# Side-chain changes in a nanobody against a DUF424 protein

The starting design is a nanobody that rests all three CDR loops and some framework against a DUF424 family protein from a Candidatus Aenigmatarchaeota archaeon. All structures and outcomes here are model predictions, and experiments might show otherwise.

Target: MRAQQPNPSDPKKFWCKVYQTKHEVVAAICDEDVLGRTLEDEKFKLTVNRSFYGGLLIGERVALKIMQKVTIGNLMGEHIVEVALRGGFITRENLIFIDGVPHAQFAKLNQR

Starting nanobody: EVQLVESGGGLVQAGGSLRLSCVASGITVGFLLLAWYRQPPGNERDWVATILLDSTGYADSVKGRFTVSRDNAKNTLYLQMNSLEPEDTATYYCWDQVRKIWGQGTLVTVSS

Backbone model:
């Protein structure tokens, strides 16, 4: 195992599960520390379900490659949302906030 | 082709119940952020309820009276509306936030 080097912005990890359906390839990605949390505000109560997001733990570069290849992204958490913003997969208009945690989805246009 | 088709609207007396359906084609409802909105006569569309996986959120005006759910086998989103009031009169739409697609709407009229 390589040695871990602490710094103020330690590399972030993400839970990722990929779904193949008849029509879509969906990546469900959330921040490592968000999985399993129940997020609640005045309008919503949402559990970040392990059954939906709880796949493989991946780094940012792998997350970007997956987002490039899938047709739908379902993103939960401050860090994965920021990665997707920087990568151009979403805009700030795509964001909703649940208990202060951002959620966003993107879809790519299908060609005939 | 992606389509959302609402049904189940009609005329009902105050205190009554209705169940609306939104049948989806060309997309899979089970993992997307789907919502119900309503447009009262002469007004803008207002958010009613949202479902994401097993988690739901409701506008304050409908909490405790309306329940959103889905049936993945039928690719259908539901809105169970109980204890209806005249102010619930509106055209109800389902909304796919990912693809920015509205259904055509179904009219609910609640009489005194």
């Amino acid at each position: 195992m390589r040695a871990q080097q602490p710094n103020p912005s330690d590399p972030k990890k993400f839970w990722c599960k990929v779904y193949q359906t008849k029509h879509e390839v969906v990546a469900a990605i959330c921040d490592e520390d968000v999985l399993g949390r129940t997020l609640e505000d005045e309008k919503f109560k949402l559990t970040v379900n392990r059954s939906f997001y709880g796949g493989l733990l991946i780094g940012e570069r792998v997350a970007l490659k997956i987002m490039q290849k899938v047709t739908i992204g379902n993103l939960m958490g401050e860090h994965i949302v920021e990665v997707a913003l920087r990568g151009g997969f979403i805009t700030r208009e795509n964001l909703i906030f649940i208990d202060g945690v951002p959620h966003a989805q993107f879809a790519k246009l299908n060609q005939r | 082709e992606v389509q959302l088709v609402e049904s189940g609207g009609g005329l009902v007396q105050a205190g009554g119940s209705l169940r609306l359906s939104c049948v989806a084609s060309g997309i899979t409802v089970g993992f997307l952020l789907l919502a119900w909105y309503r447009q009262p006569p002469g007004n803008e569309r207002d958010w009613v309820a949202t479902i994401l996986l097993d988690s739901t959120g409701y506008a304050d005006s409908v909490k405790g009276r309306f329940t959103v759910s889905r049936d993945n086998a039928k690719n259908t989103l539901y809105l169970q509306m109980n204890s209806l009031e005249p102010e619930d009169t509106a055209t109800y739409y389902c909304w796919d936030q990912v693809r920015k697609i509205w259904g055509q709407g179904t009219l609910v009229t609640v009489s005194s």

Numbering runs sequentially along each chain, not by an antibody scheme. In CDR1, F31 lies against target T21, V26 and F52. In CDR2, L52, L53 and S55 cover target L46, F52 and H103. Framework W47 meets target K43 and F44, while CDR3 reaches target Q105, A107 and E24. Each mutant is compared with the reference, the best design so far.

## L33Y

What does tyrosine do in place of CDR1's L33, which only grazes target I96, H103 and Q105?

The mutant scores level with the reference, so leucine stays. The ring settles against target F44 and I96, but binder S55 loses its hydrogen bond to the target's T47 backbone, perhaps cancelling the gain.

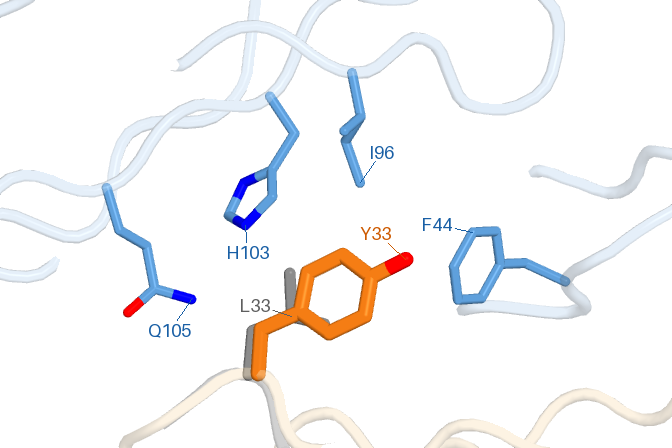
L33Y near target F44, I96, H103 and Q105, with the old side chain gray, the new one orange and target residues blue. Here and below, any dashes link polar atoms that lie close in one sampled model; only those that persist from model to model count as bonds in the text.

## S55Y

S55 in CDR2 touches target L46 and hydrogen-bonds to the T47 backbone. How does tyrosine fare there?

It underperforms in silico and is dropped. No reliable pose emerges, though a ring may be too bulky so near the target strand.

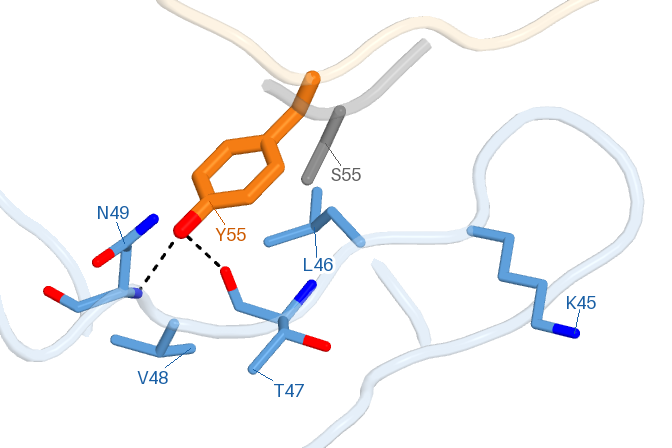
S55Y beside target K45 through N49.

## F31L + S55V

Binder F31 contacts target T21, V26 and F52, and S55 contacts target L46 and T47. What if both become aliphatic?

The pair scores below the reference and cannot be placed with confidence. Losing the ring, the hydroxyl or both could be responsible.

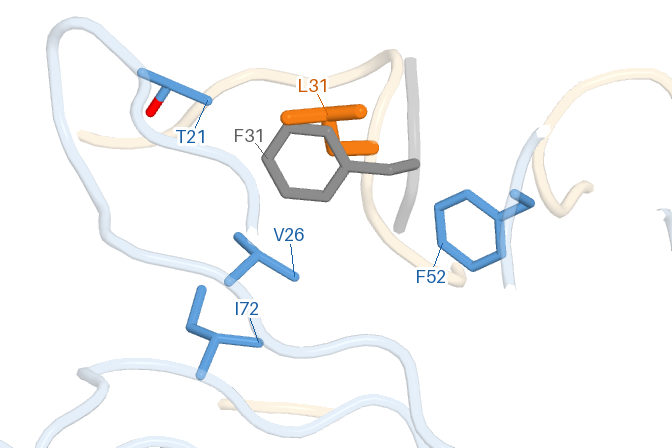
F31L among target T21, V26, F52 and I72.

## L53V

CDR2's L53 leans on target F52. Does shortening it to valine matter?

Valine outperforms leucine in silico and enters the reference. It still touches target F52, and binder V98 gains contact with target F106. The smaller side chain may let the nanobody seat more closely.

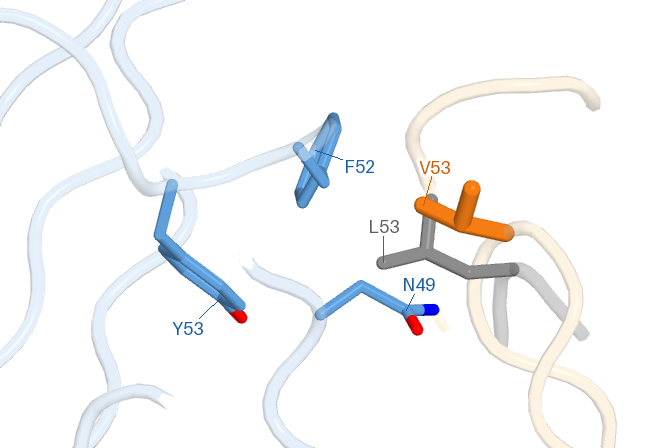
L53V near target N49, F52 and Y53.

## V98A

CDR3's V98 now lies across target Q105, F106 and A107. What follows from trimming it to alanine?

The result is about even, and valine stays. Alanine only brushes target Q105 and A107, but binder L52 picks up target H103, possibly compensating.

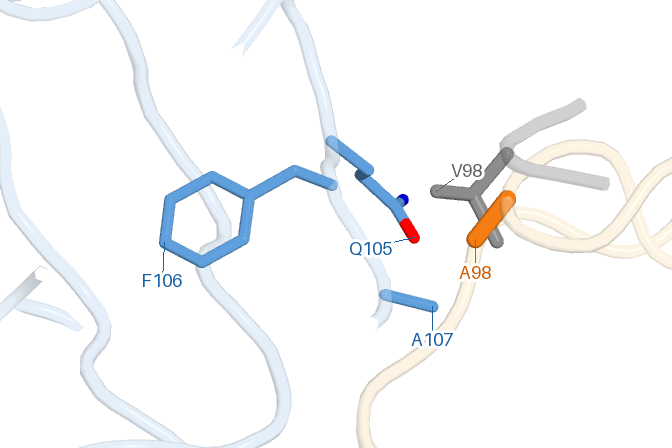
V98A beside target Q105, F106 and A107.

## F31Y + V53L

Binder F31 sits among target Y19, T21, V26 and F52, the last shared with binder V53. What if the ring gains a hydroxyl and leucine returns?

This mutant scores far below the reference, with no dependable pose. Leucine was already the poorer option at 53, and the hydroxyl may crowd a largely nonpolar site, but their shares cannot be separated.

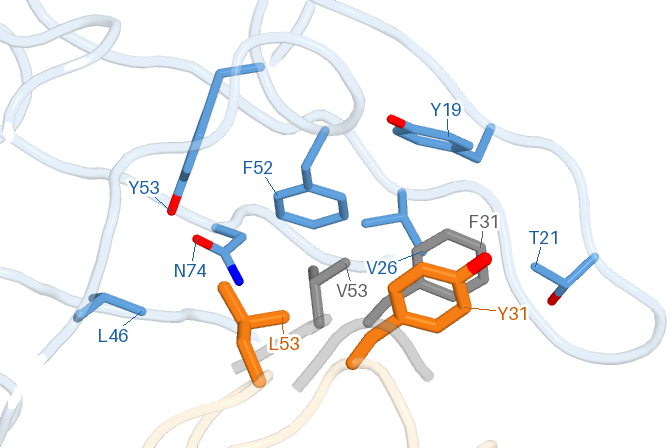
F31Y + V53L with target Y19, T21, V26, L46 and F52.

## D54G

D54 in CDR2 hydrogen-bonds to target N49. What happens without its side chain?

The glycine mutant scores above the reference and replaces it. G54 hardly meets the target, but contacts around it rearrange. Binder S55 switches its bond from the target's T47 backbone to K45, binder L52 takes over target F44 from W47, and the F31 backbone trades target N74 for Q105. Glycine's flexibility may let the loop fit the strand more comfortably.

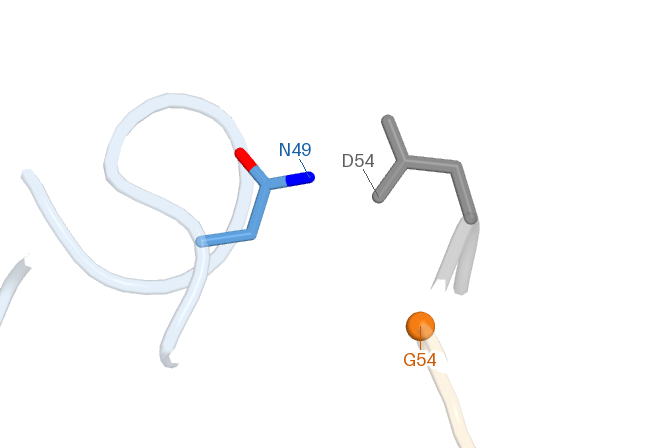
D54G beside target N49.

## R99K + K100R

In CDR3, R99 rests on target A107 and L109, and K100 forms a salt bridge with target E93. How does exchanging these basic residues play out?

The swap underperforms in silico. K99 keeps only L109, R100 touches E93 without the bridge, and binder T28 loses a backbone hydrogen bond to target E24. Side-chain shape seems to matter even when charge is preserved.

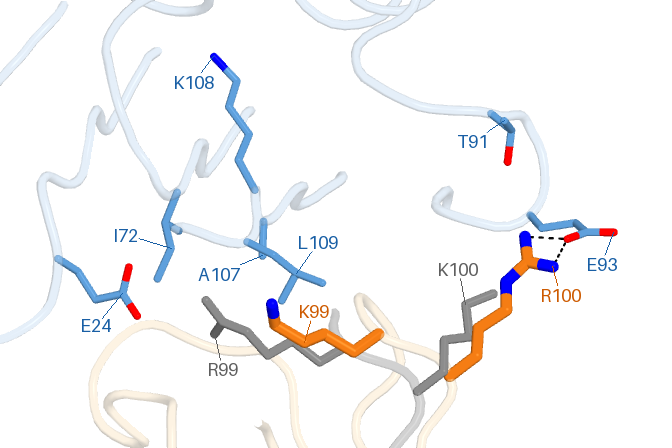
R99K + K100R near target E24, E93, A107 and L109.

## G57S

CDR2's G57 skims target K43 and F44. What does serine bring?

The mutant roughly ties with the reference and is not kept. Serine contacts both residues and bonds to the K43 backbone. That may be offset by two lost hydrogen bonds, from binder F31 to target Q105 and from binder K63 to target E42.

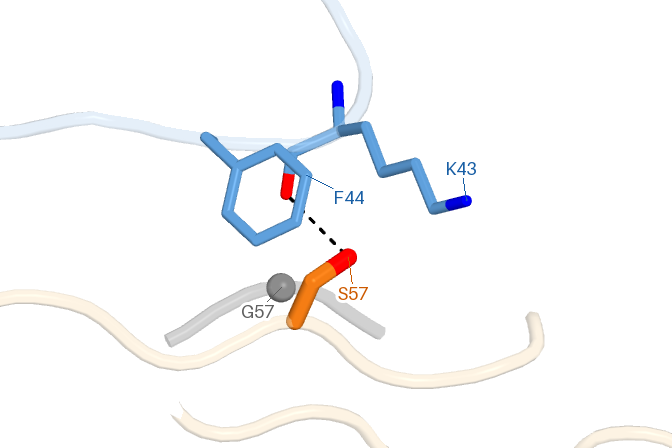
G57S beside target K43 and F44.

## L52W

Binder L52 touches target F44. How does a much larger hydrophobe compare?

Tryptophan scores below leucine. It reaches target L46, Y53, N74, M76 and H103, yet binder F31 and L33 both lose backbone bonds to target Q105. Its bulk may pry CDR1 from that strand.

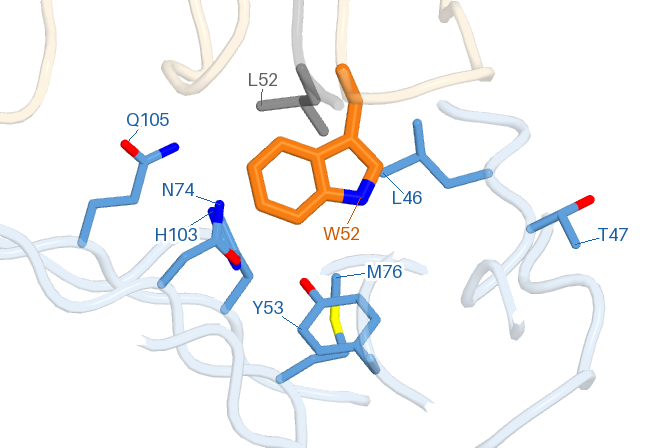
L52W among target L46, Y53, N74, M76 and H103.

## Q97H + V98A

In CDR3, Q97 makes only glancing contact with target E93 and N94, while V98 covers target Q105 through A107. What comes of histidine and alanine together?

They outperform the reference in silico, and both are carried forward. H97 lies against target N94 and bonds to its backbone, A98 retains target Q105 and F106, and binder F31's backbone bond returns from Q105 to N74. Alanine alone was neutral in an earlier design, which suggests that histidine or the combination is responsible.

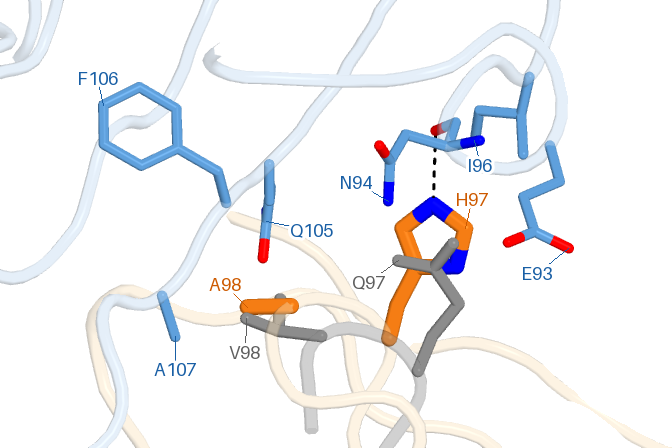
Q97H + V98A with target E93, N94, I96 and Q105 through A107.

## R99Q

Binder R99 now forms a salt bridge with target E24 and touches A107. What if it becomes neutral glutamine?

The mutant scores below the reference. Glutamine keeps the A107 contact, so the missing charge pair is the likely cost.

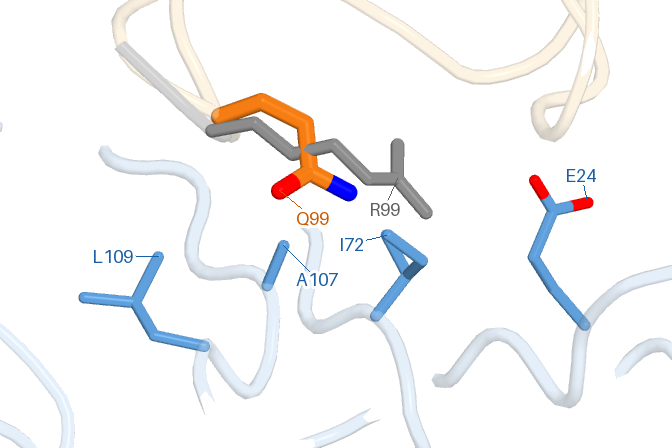
R99Q near target E24, I72, A107 and L109.

## F31N + H97N

Binder F31 occupies the target's Y19, T21, V26 and F52 patch, and H97 engages target N94. How does asparagine do at both?

This pair underperforms in silico. N31 retains only F52 of that patch, with a backbone bond to target Q105. N97 has a backbone bond to N94 but no longer nestles against it, and binder T28 loses its bond to target T21. Reduced burial at either site is a plausible cause.

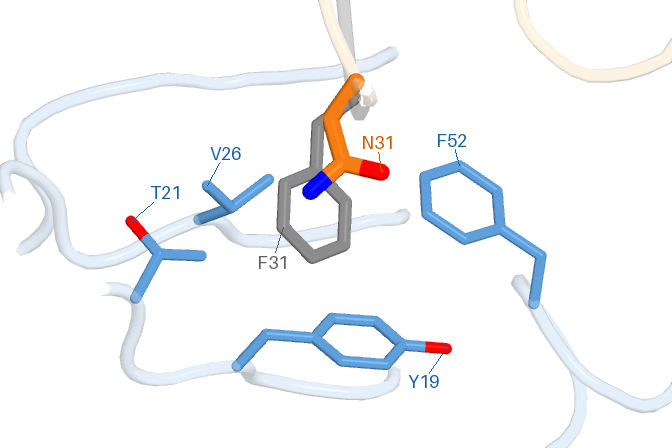
F31N among target Y19, T21, V26 and F52.

## L52Y + G57K

Binder L52 contacts target F44 and I98, while G57 scarcely reaches target K43 and F44. What happens when both grow?

The mutant scores far below the reference. Y52 hydrogen-bonds to target Y53 and N74, and K57 bridges to target E40 while lying along E42 through K45. However, the pose shifts, and binder L33, K63 and H97 lose contacts with target I96, E42 and N94, respectively. The new interactions probably come at the expense of the overall fit.

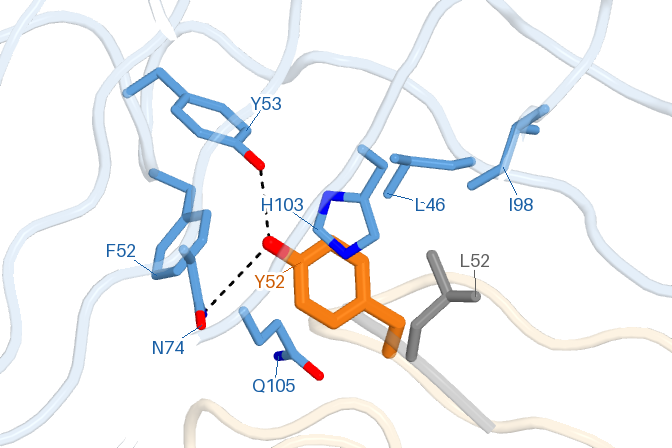
L52Y near target L46, Y53, N74, I98 and H103.

## S55T

Binder S55 bonds to the target's K45 backbone and touches L46. Does an added methyl group register?

Threonine performs about as well in silico, and serine stays. Both interactions survive, and an extra contact with target F44 brings no evident benefit.

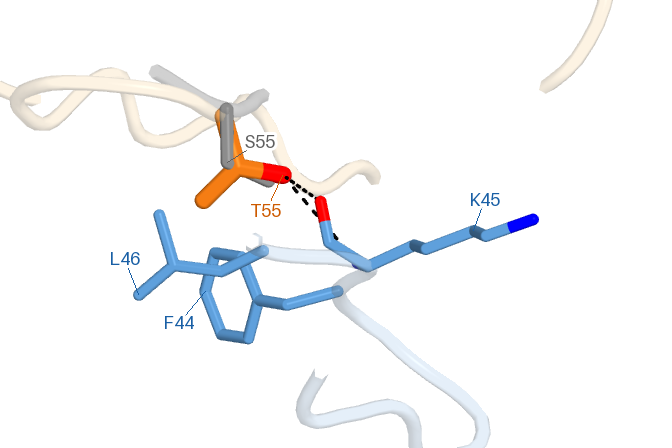
S55T beside target F44, K45 and L46.

## L52T + R99F

Binder L52 rests on target F44 and I98, and R99 pairs with target E24. What if the first turns polar and the second aromatic?

The mutant underperforms by a wide margin in silico. T52 bonds to target H103 but leaves F44 and I98, while F99 covers target I72, A107 and L109 without a salt bridge. CDR1 also loses bonds to target T21 and N74, though it gains one to Q105. Either change could contribute.

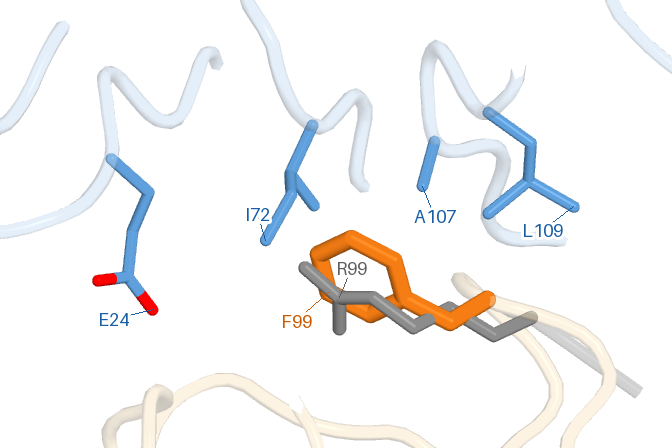
R99F near target E24, I72, A107 and L109.

## G30E + L33T

In CDR1, G30 has no lasting target contact, while L33 touches target I96 and makes a backbone bond to Q105. How do glutamate and threonine compare?

Together they score above the reference, and both are kept. T33 holds the Q105 bond and hydrogen-bonds to target H103. Binder T28, F31 and H97 add contacts with target T21, Q105 and I96, respectively. A small polar partner plausibly suits H103, but E30 may contribute despite having no steady contact.

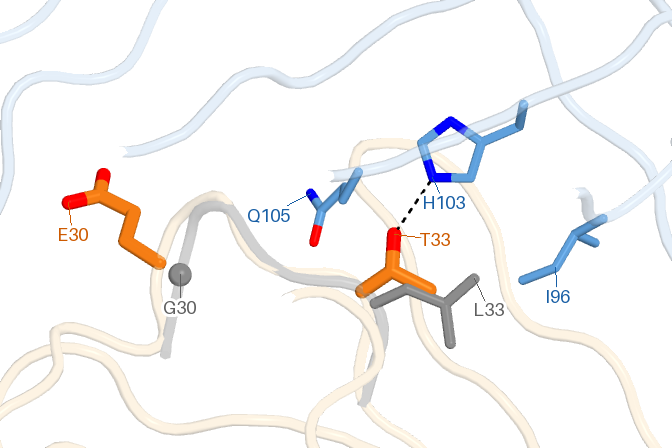
G30E + L33T with target I96, H103 and Q105.

## S55G

Binder S55 still touches target L46 and bonds to the K45 backbone. What does removing its side chain do?

Glycine outperforms serine in silico and is adopted. It makes little contact itself, but neighboring G54 forms a backbone-to-backbone bond with target T47, while binder W47 and L52 gain target F44 and H103, respectively. A more pliable loop probably pairs better with the strand.

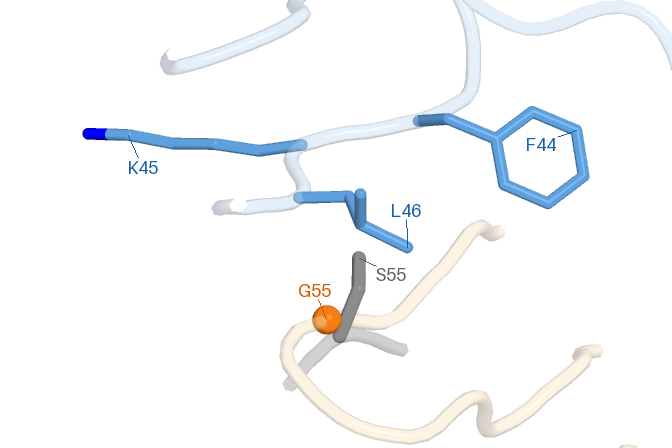
S55G beside target F44, K45 and L46.

## The final design and what the target wants

The best design carries G30E + L33T + L53V + D54G + S55G + Q97H + V98A. It scores far above the start, with a confidently predicted interface.

Final nanobody: EVQLVESGGGLVQAGGSLRLSCVASGITVEFLTLAWYRQPPGNERDWVATILVGGTGYADSVKGRFTVSRDNAKNTLYLQMNSLEPEDTATYYCWDHARKIWGQGTLVTVSS

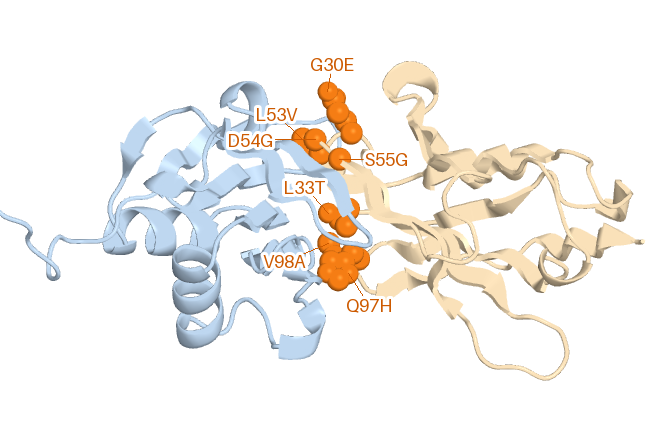
The final complex, with the target pale blue, the binder pale orange and side chains that differ from the start as orange spheres.

In CDR1, the predictions favor phenylalanine at 31 against target Y19, T21, V26 and F52, and backbone bonds to target N74 and Q105. Threonine at 33, tested only alongside E30, supplies a partner for target H103.

In CDR2, they favor modest hydrophobes, leucine at 52 and valine at 53, followed by two glycines. The backbones of binder 54, 56 and 58 then pair with target T47, K45 and K43, while binder W47 and T50 cover target F44. In CDR3, they favor histidine at 97 against target N94, a small residue at 98 and arginine at 99 for target E24.

The predictions disfavor large aromatics at 52 or 55, and every mutant that replaces F31 or R99 scores lower, though most carry a second change. Extra side-chain contacts appear to offer little when they disturb backbone hydrogen bonds elsewhere.